# One Binder, Nineteen Trials: Redesigning the Contacts Against an Mov34/MPN/PAD-1 Family Protein

The target is an Mov34/MPN/PAD-1 family protein from Alphaproteobacteria, and the binder is a 69-residue minibinder.

Target sequence: MISILVLPQALRAQLAAEAQEALPRECCGLIEGVRDFDCVRALTLHPTANFCADAHSFEIDPAAHLRLRREARVAGHEIVGCYHSHPNGQAMPSAHDRAFEGQEGFLWLIAALGESGSPVVFAAFEGAYFREISLAERAGA

Starting binder: MSEIEKLLADFLDEVEIALKRFEKEKEKVSESELPSLNKRYERYGIRLFEGYEEELAEEIVKEMRRRNQ

This is the structural model for those sequences.
Amino acid sequence: MISILVLPQALRAQLAAEAQEALPRECCGLIEGVRDFDCVRALTLHPTANFCADAHSFEIDPAAHLRLRREARVAGHEIVGCYHSHPNGQAMPSAHDRAFEGQEGFLWLIAALGESGSPVVFAAFEGAYFREISLAERAGA
Amino acid sequence: MSEIEKLLADFLDEVEIALKRFEKEKEKVSESELPSLNKRYERYGIRLFEGYEEELAEEIVKEMRRRNQ
């Protein structure tokens, strides 16, 4: 059972920048990483085009997902989850997010923007019921 | 398992996820909203297959080249 997502500061900065640049729309993308027991370590954030026509939601382009799954596998990694931003400042899954119900072991990383676009607050969730998990900057450190 | 077989497994996995999501969203919308939901998932399914087609073509070419070595 996954209990922690390791999200290095460089990737937090990348996501914050993507979220701010996308305003007033949501940014989104996929998380490439590795699994180690109850810990998932994020290695690369892959920005993806927001496939949704609605300016206030997001959808991951399914073609990009397939490509990235294959490319990650070749590199010895996997796609462990997805990320997106919430311009409204809510670091919780929306009703729309819950309809995108992930599989067991699939991670959701949400970047919530404050009223001025800063500060950015991160929260991570696992699986079909969006169980909140811990975020760390470094594994075991 | 060949990379072509792994790609097919990925595609079928994504199809299953999309179908489950469609059924769940269908439970939450009104009858008047159903046509637009159907259209959204039709578009999503087409895009998913286009992605699979592109990746499959790449893997077939790679396998042909491998067999020529």

Every structure and every effect described here is computed; none of it comes from a binding experiment.

## 1. Glu3 to Tyr with Arg21 to Leu

This trial changes two residues on the binder's first helix. For the Glu3 to Tyr, Arg21 to Leu variant, predicted affinity for the target falls far below that of the incumbent, meaning the best design so far, which here is the starting binder. In the incumbent, binder Glu3 forms a salt bridge with target Arg73, and binder Arg21 lies against target Ala99 and Phe100. The double variant gives no pose reliable enough to read new contacts from. Tyr cannot replace the charge of Glu3, which may be part of the problem, but the two edits came together and neither can be singled out. The starting binder remains the incumbent.

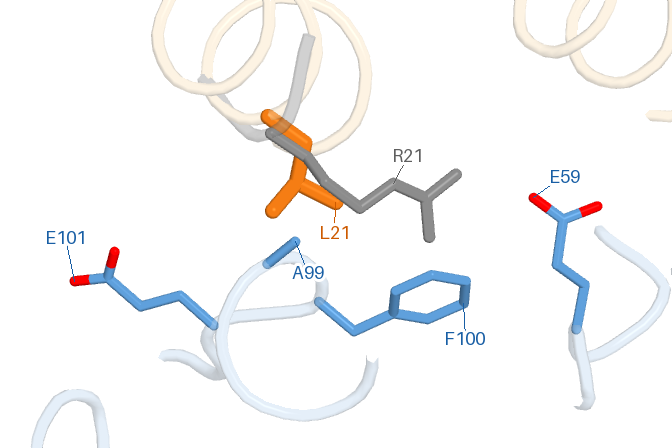
Arg21 to Leu, with the old side chain in gray and the new one in orange, laid onto the earlier design's pose beside target Glu59, Ala99, Phe100 and Glu101 in blue. Throughout, dashed lines are the polar contacts of just the one model drawn; the text counts only contacts that most of the models share.

## 2. Ile17 to Asn with Lys24 to Arg

Both edits sit on the first helix. Introducing Ile17 to Asn and Lys24 to Arg into the binder is predicted to raise its affinity for the target. Position 17 rests against target Gln103 before and after, now with a polar side chain facing a polar one. Lys24 had a salt bridge with target Glu101. Arg24 instead lies against target Ala99 and Glu101 and hydrogen-bonds to the backbone of Glu101. The broader reach of Arg probably helps, though the gain belongs to the pair. Both edits are carried forward, and this design becomes the incumbent.

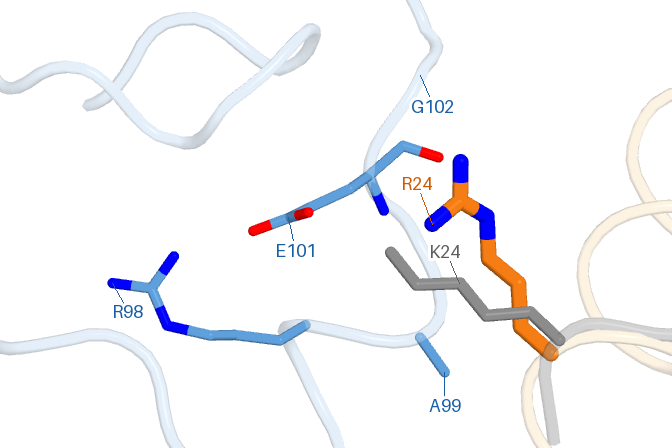
Lys24 to Arg, with target Arg98, Ala99, Glu101 and Gly102.

## 3. Arg43 to Phe with Arg47 to Ala

These two edits fall on the second helix. The binder bearing Arg43 to Phe and Arg47 to Ala is predicted to stick to the target far worse than the incumbent. Binder Arg43 rests on target Phe51 and hydrogen-bonds to its backbone. Binder Arg47 covers target Phe51, Asp61, Pro62 and Ala63, and pairs its charge with Asp61. No trustworthy pose emerges for the variant, so its contacts stay unknown. Neither Phe nor Ala can form a salt bridge with Asp61, a likely part of the loss, but the trial doesn't separate the two edits. Neither is kept.

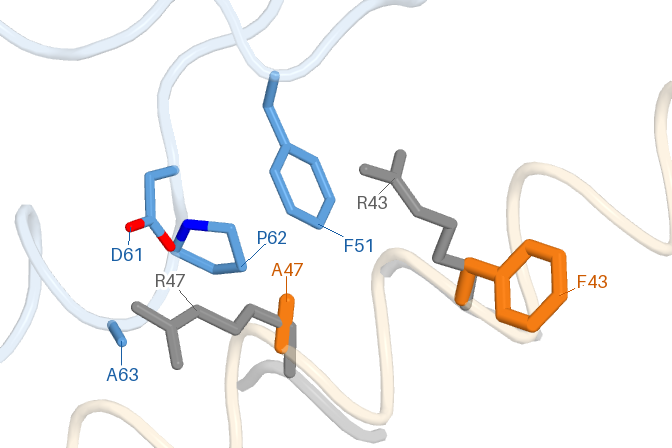
Arg43 to Phe and Arg47 to Ala, laid onto the earlier design's pose, with target Phe51, Asp61, Pro62 and Ala63.

## 4. Glu25 to Leu

Position 25 is on the first helix. The predicted affinity of the Glu25 to Leu variant, set against the incumbent, comes out far behind. Binder Glu25 has one listed contact, lying against target Ala99. The Leu variant settles into no dependable pose. A greasy side chain beside an alanine would not usually look harmful, so the contacts don't explain a drop this large. The incumbent keeps Glu25.

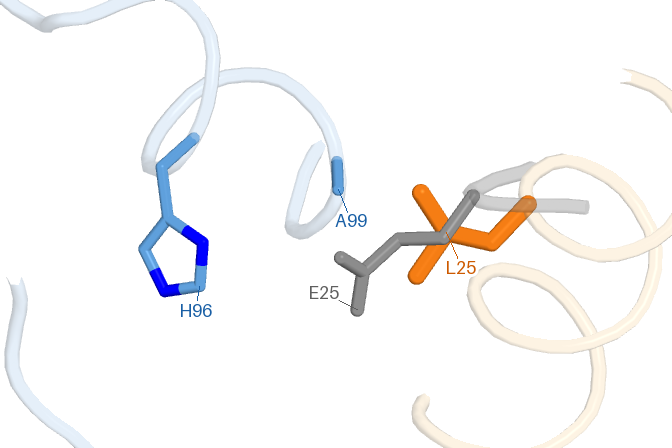
Glu25 to Leu, laid onto the earlier design's pose, with target His96 and Ala99.

## 5. Arg24 to Ser

This edit returns to position 24, where the incumbent now carries Arg. With Arg24 to Ser introduced, the binder's predicted affinity for the target falls. Arg24 had rested on target Ala99 and Glu101 and hydrogen-bonded to the backbone of Glu101. Ser24 holds no lasting contact with the target. Ser is short and uncharged, so it probably cannot replace what the long, positive Arg does beside an acidic residue. Arg24 stays.

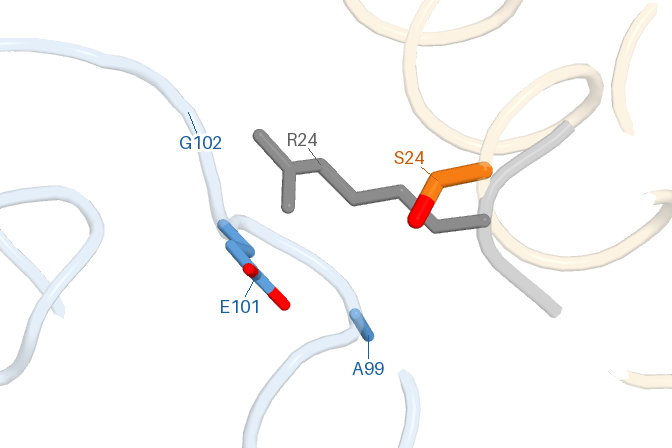
Arg24 to Ser, with target Ala99, Glu101 and Gly102.

## 6. Glu25 to Val

Here position 25 on the first helix receives a smaller, branched hydrophobic residue. For the Glu25 to Val variant, predicted affinity for the target drops far below the incumbent's. As before, Glu25 starts out against target Ala99, and the variant offers no pose worth interpreting. Leu and Val differ in shape but both remove the negative charge, so that charge may matter here, even though the listed contacts show no partner for it. Glu25 is retained again.

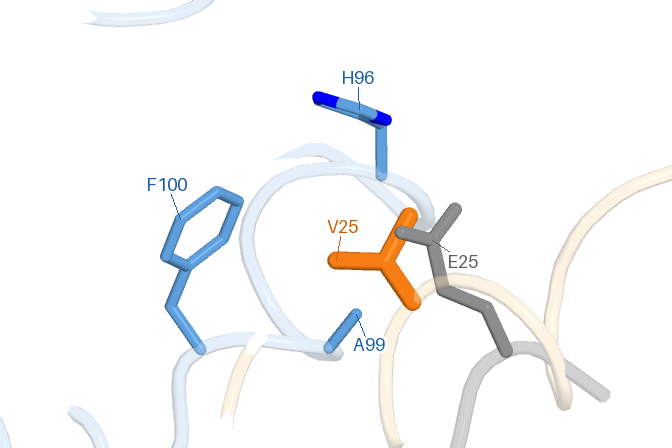
Glu25 to Val, laid onto the earlier design's pose, with target His96, Ala99 and Phe100.

## 7. Glu14 to Pro

Position 14 is in the first helix. Introducing Glu14 to Pro into the binder is predicted to lower its affinity for the target by a wide margin. Binder Glu14 rests against target His65, hydrogen-bonds to it, and forms a salt bridge with target Arg69. With Pro14, the model no longer finds a convincing pose. Proline tends to break helices, so the likeliest trouble is damage to the binder's own fold, on top of the lost charge. The edit is dropped.

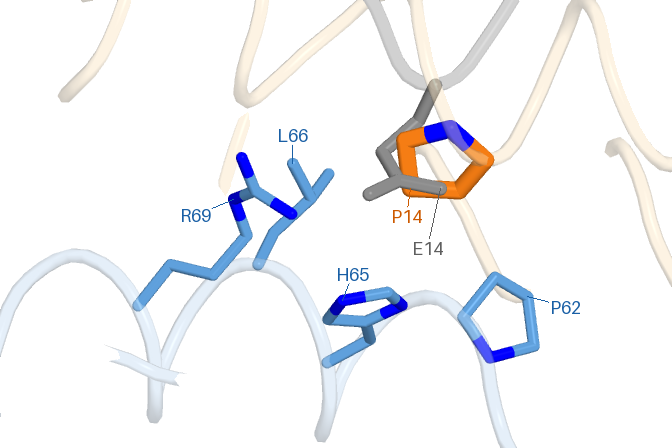
Glu14 to Pro, with target Pro62, His65, Leu66 and Arg69.

## 8. Glu55 to Leu

This edit is on the second helix. The binder bearing Glu55 to Leu is predicted to stick to the target better than the incumbent. Glu55 had lain against target Arg67 and formed a salt bridge with target Arg70. Leu55 gives up that charge pairing but rests on target Leu66, Arg67 and Arg70. Elsewhere, binder Glu3 and Leu7 now touch Arg70, and binder Glu54 pairs with Arg67, while binder Glu14 loses its contacts with target His65 and Tyr44 loses one with target Glu59. Contact between Leu55 and the greasy Leu66 probably outweighs the lost salt bridge. Leu55 is carried forward in the new incumbent.

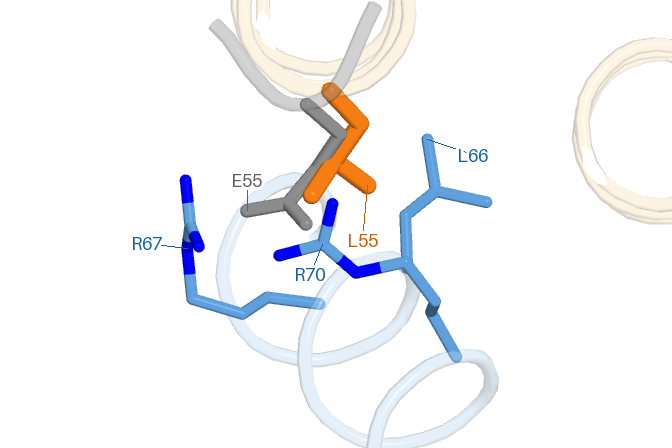
Glu55 to Leu, with target Leu66, Arg67 and Arg70.

## 9. Arg47 to Val

Position 47, on the second helix, is now tested alone. The predicted affinity of the Arg47 to Val variant, set against the incumbent, comes out far behind. Arg47 lies along target Asp61, Pro62 and Ala63 and forms a salt bridge with Asp61. Val47 still meets target Phe51 and Pro62, but Asp61 loses its charged partner. Binder Glu14 regains its contacts with target His65 and Tyr44 its contact with target Glu59, while Arg24 loses its hydrogen bond to the backbone of Glu101. The missing positive charge opposite Asp61 is the likeliest reason for the drop. Arg47 stays.

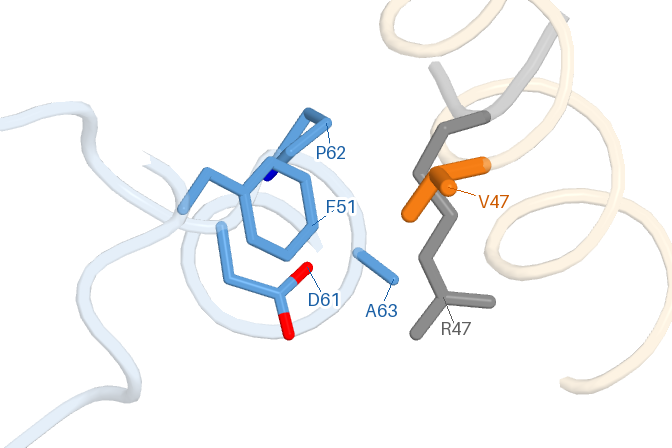
Arg47 to Val, with target Phe51, Asp61, Pro62 and Ala63.

## 10. Leu48 to His with Glu59 to Lys

Both edits are on the second helix. With Leu48 to His and Glu59 to Lys introduced, the binder's predicted affinity for the target falls steeply. Binder Leu48 sits against target Pro62 and Leu66, a greasy patch, and binder Glu59 forms a salt bridge with target Arg70. The variant's pose is too uncertain to show what replaces them. Lys59 would set positive charge near a positive residue, and His48 would be more polar than the patch it faces. Either could hurt, and the trial cannot say which does. Both are discarded.

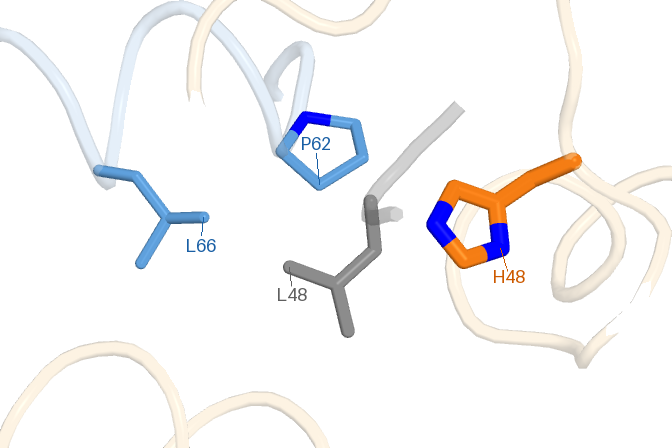
Leu48 to His, laid onto the earlier design's pose, with target Pro62 and Leu66.

## 11. Glu59 to Ser

Position 59 is now edited by itself. For the Glu59 to Ser variant, predicted affinity for the target falls relative to the incumbent. The salt bridge between binder Glu59 and target Arg70 gives way to a hydrogen bond from Ser59 to the same arginine. Binder Glu3 and Leu7 also lose their contacts with Arg70, though Asn17 gains a hydrogen bond to target Gln103. A neutral side chain is probably a weaker partner for Arg70 than a negative one. Glu59 remains.

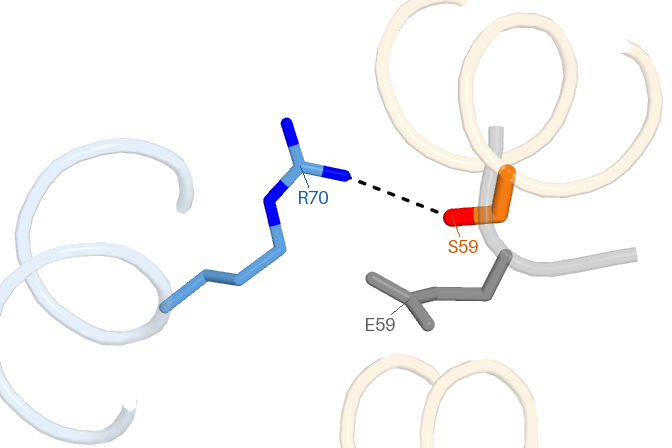
Glu59 to Ser, with target Arg70.

## 12. Glu54 to Gln

Position 54 is also on the second helix. Introducing Glu54 to Gln into the binder is predicted to leave its affinity for the target about where it was. Glu54 forms a salt bridge with target Arg67, and Gln54, similar in size but uncharged, only grazes that residue. The salt bridge therefore seems to contribute little in the prediction. With no clear gain, the incumbent keeps Glu54.

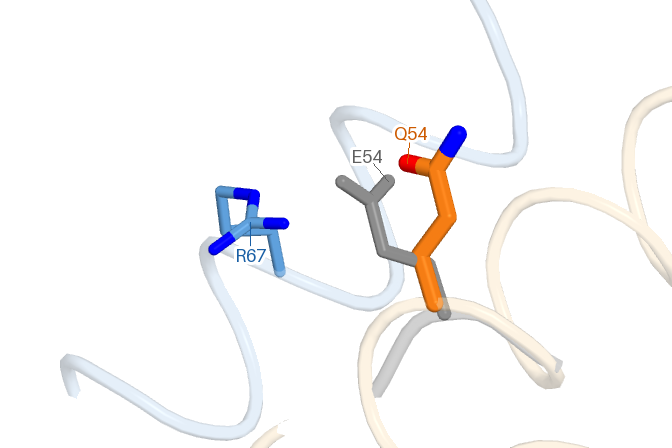
Glu54 to Gln, with target Arg67.

## 13. Glu14 to Leu

This edit revisits position 14 on the first helix. The binder bearing Glu14 to Leu is predicted to stick to the target better than the incumbent. Glu14 had kept only its salt bridge with target Arg69. Leu14 instead lies against target His65 and Leu66. Around it, binder Asn17 hydrogen-bonds to target Gln103, Arg21 pairs with target Glu59, and Tyr44 touches Glu59 again, while Leu55 loses its contact with target Arg70. Leu suits a helix and offers a greasy surface to Leu66, which probably explains the gain. Leu14 is carried forward, making a new incumbent.

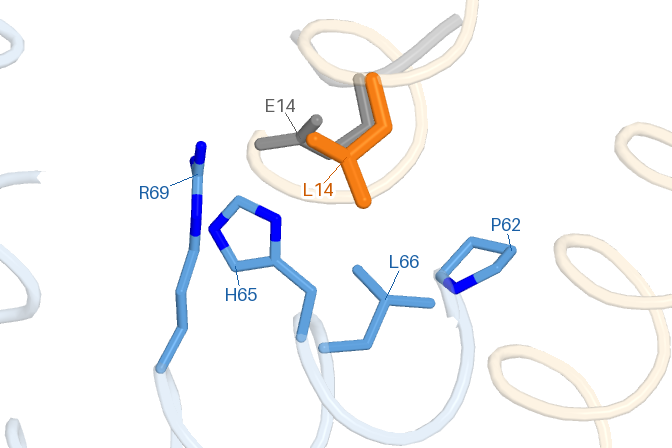
Glu14 to Leu, with target Pro62, His65, Leu66 and Arg69.

## 14. Glu3 to Arg with Lys6 to Ala

Both edits are on the first helix. The predicted affinity of the Glu3 to Arg, Lys6 to Ala variant, set against the incumbent, comes out about even. Binder Glu3 rests on target Arg70 and pairs with target Arg73, whereas Arg3 merely brushes Arg70 and Val74. Binder Lys6 sits against Arg73 despite their matching charges, and Ala6 keeps that contact without the clash of charge. Relief at position 6 may offset the loss at position 3, but the pair hides each edit's share. Neither is adopted.

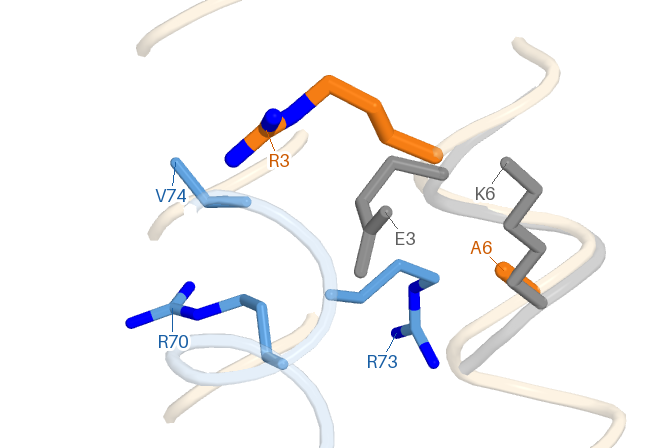
Glu3 to Arg and Lys6 to Ala, with target Arg70, Arg73 and Val74.

## 15. Tyr44 to Trp with Glu54 to Leu

These edits sit on the second helix. With Tyr44 to Trp and Glu54 to Leu introduced, the binder's predicted affinity for the target holds roughly steady. Trp44 keeps Tyr44's contacts with target Phe51, Glu59 and Pro62 and adds a hydrogen bond to Glu59. Leu54 has no lasting contact, so the salt bridge with target Arg67 is gone, as is the one from binder Glu58. One aromatic side chain replacing another probably preserves the contact with Phe51. The incumbent stands.

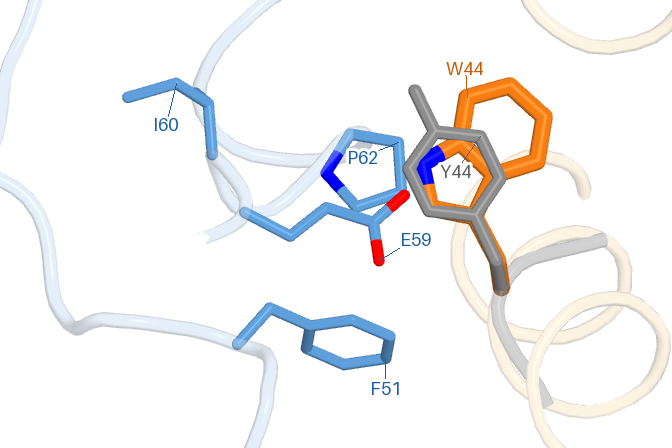
Tyr44 to Trp, with target Phe51, Glu59, Ile60 and Pro62.

## 16. Glu25 to Pro with Leu55 to Phe

One edit falls on each helix. For the Glu25 to Pro, Leu55 to Phe variant, predicted affinity for the target falls far below the incumbent's. Binder Glu25 lies against target Ala99, and binder Leu55 against target Leu66 and Arg67. The model commits to no pose for the variant. Proline within a helix is a likely culprit, but the effect of Phe55 cannot be judged from this pair. Both edits are left behind.

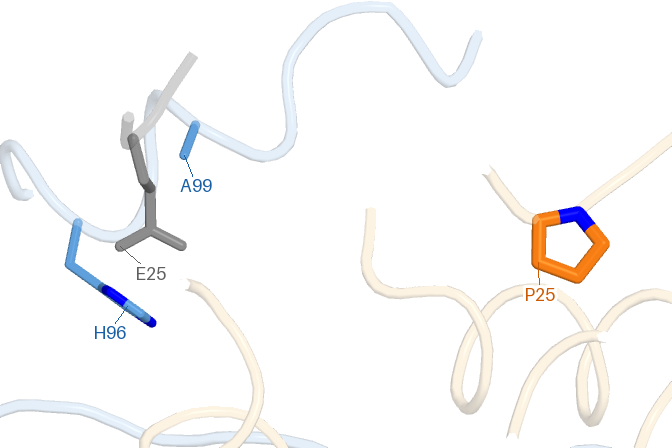
Glu25 to Pro, laid onto the earlier design's pose, with target His96 and Ala99.

## 17. Tyr52 to Lys

Position 52 is on the second helix. Introducing Tyr52 to Lys into the binder is predicted to lower its affinity for the target greatly. Tyr52 makes only slight contact with target Leu66, and Lys52 actually rests on it more fully. Binder Phe11 also gains contact with Leu66 and Arg40 a salt bridge with target Glu59, while Arg24 loses its contact with target Ala99. These changes don't account for so large a drop. Tyr52 stays.

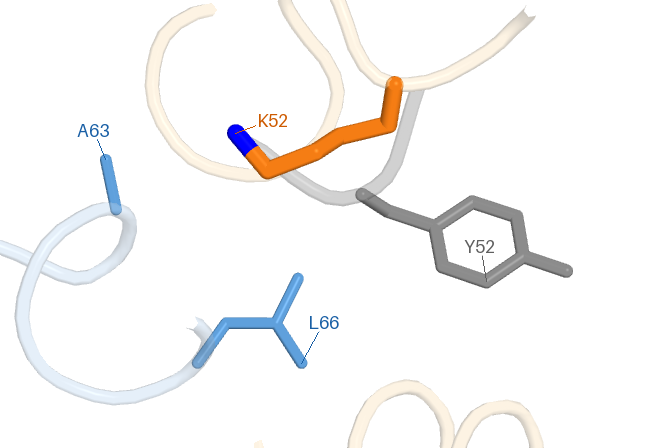
Tyr52 to Lys, with target Ala63 and Leu66.

## 18. Asp13 to Ala with Arg47 to Tyr

The first edit is on the first helix, the second on the second. The binder bearing Asp13 to Ala and Arg47 to Tyr is predicted to stick to the target worse than the incumbent. Binder Asp13 loses its salt bridge with target Arg69, and Ala13 finds no steady contact. Tyr47 still rests on target Phe51 and Pro62 but gives up the salt bridge with Asp61. Binder Asn17 also loses its contacts with target Gln103. Two lost charge pairs probably contribute, in unknown proportion. Neither edit is kept.

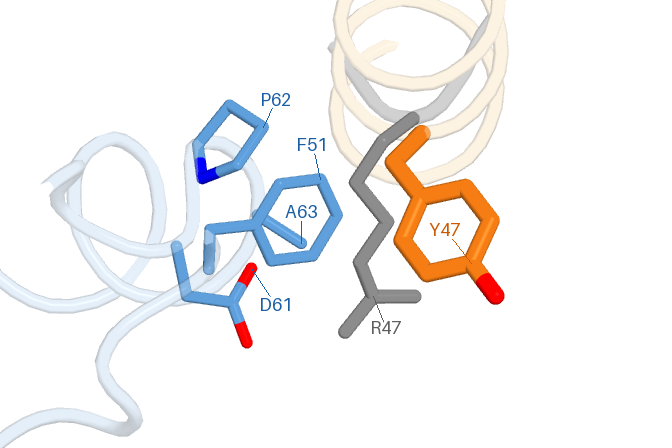
Arg47 to Tyr, with target Phe51, Asp61, Pro62 and Ala63.

## 19. Leu7 to Gln

Position 7 is on the first helix. The predicted affinity of the Leu7 to Gln variant, set against the incumbent, comes out about even. Leu7 lies against target Arg70, and Gln7 touches Arg70 and Arg73 only lightly. Meanwhile, binder Leu14 gains contact with target Pro62, and Leu55 with Arg70. Those gains may make up for the weaker contact at position 7. Leu7 is retained.

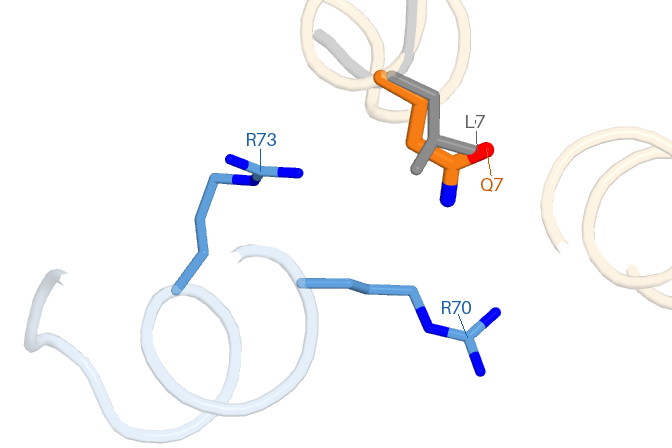
Leu7 to Gln, with target Arg70 and Arg73.

## The best design

The overall best is the design from trial 13. It differs from the starting binder by Glu14 to Leu, Ile17 to Asn, Lys24 to Arg and Glu55 to Leu, and its predicted affinity is far higher than the start's.

Final binder: MSEIEKLLADFLDLVENALKRFEREKEKVSESELPSLNKRYERYGIRLFEGYEELLAEEIVKEMRRRNQ

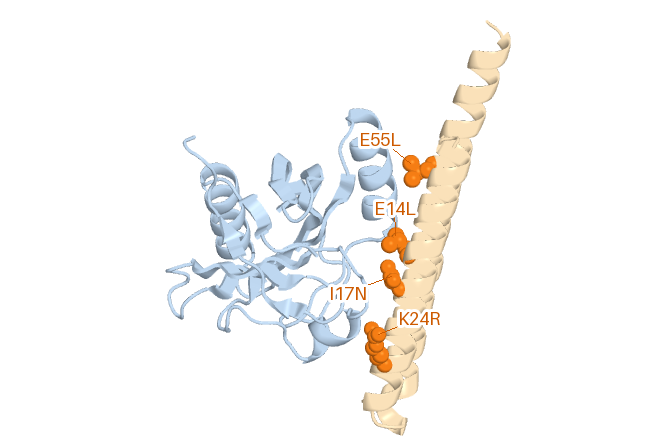
The whole final complex, with the target in pale blue, the binder in pale orange and the side chains that differ from the start as orange spheres.

## What this target wants from a binder

The predictions favor a binder that matches charge at the edges of the site and places leucine over its greasy center. Target Leu66 is that center: Leu at binder positions 14 and 55 improves the prediction, each in a trial of its own, even though each replaces a glutamate that had an arginine partner. Leu48 touches the same patch, but its one edit came with another, so its importance is less certain.

Binder position 47 calls for Arg, opposite target Asp61. Val alone is predicted to be far worse, and Ala and Tyr also fall short in pairs. Position 24 favors a long, positive side chain near target Glu101, since Ser loses ground. Position 59 favors a negative one facing target Arg70, where Ser is weaker and Lys appears only in a failing pair.

Not every salt bridge earns its place. Position 54 tolerates Gln, and position 7 accepts Gln in place of Leu. Trp at position 44 and the changes at positions 3 and 6 look tolerable too, though only in pairs.

The predictions advise against replacing Glu25 or Tyr52, for reasons the contacts don't reveal, and against proline in the helices. They also suggest caution in removing Asp13 or Arg43, whose edits were tested only alongside changes at position 47.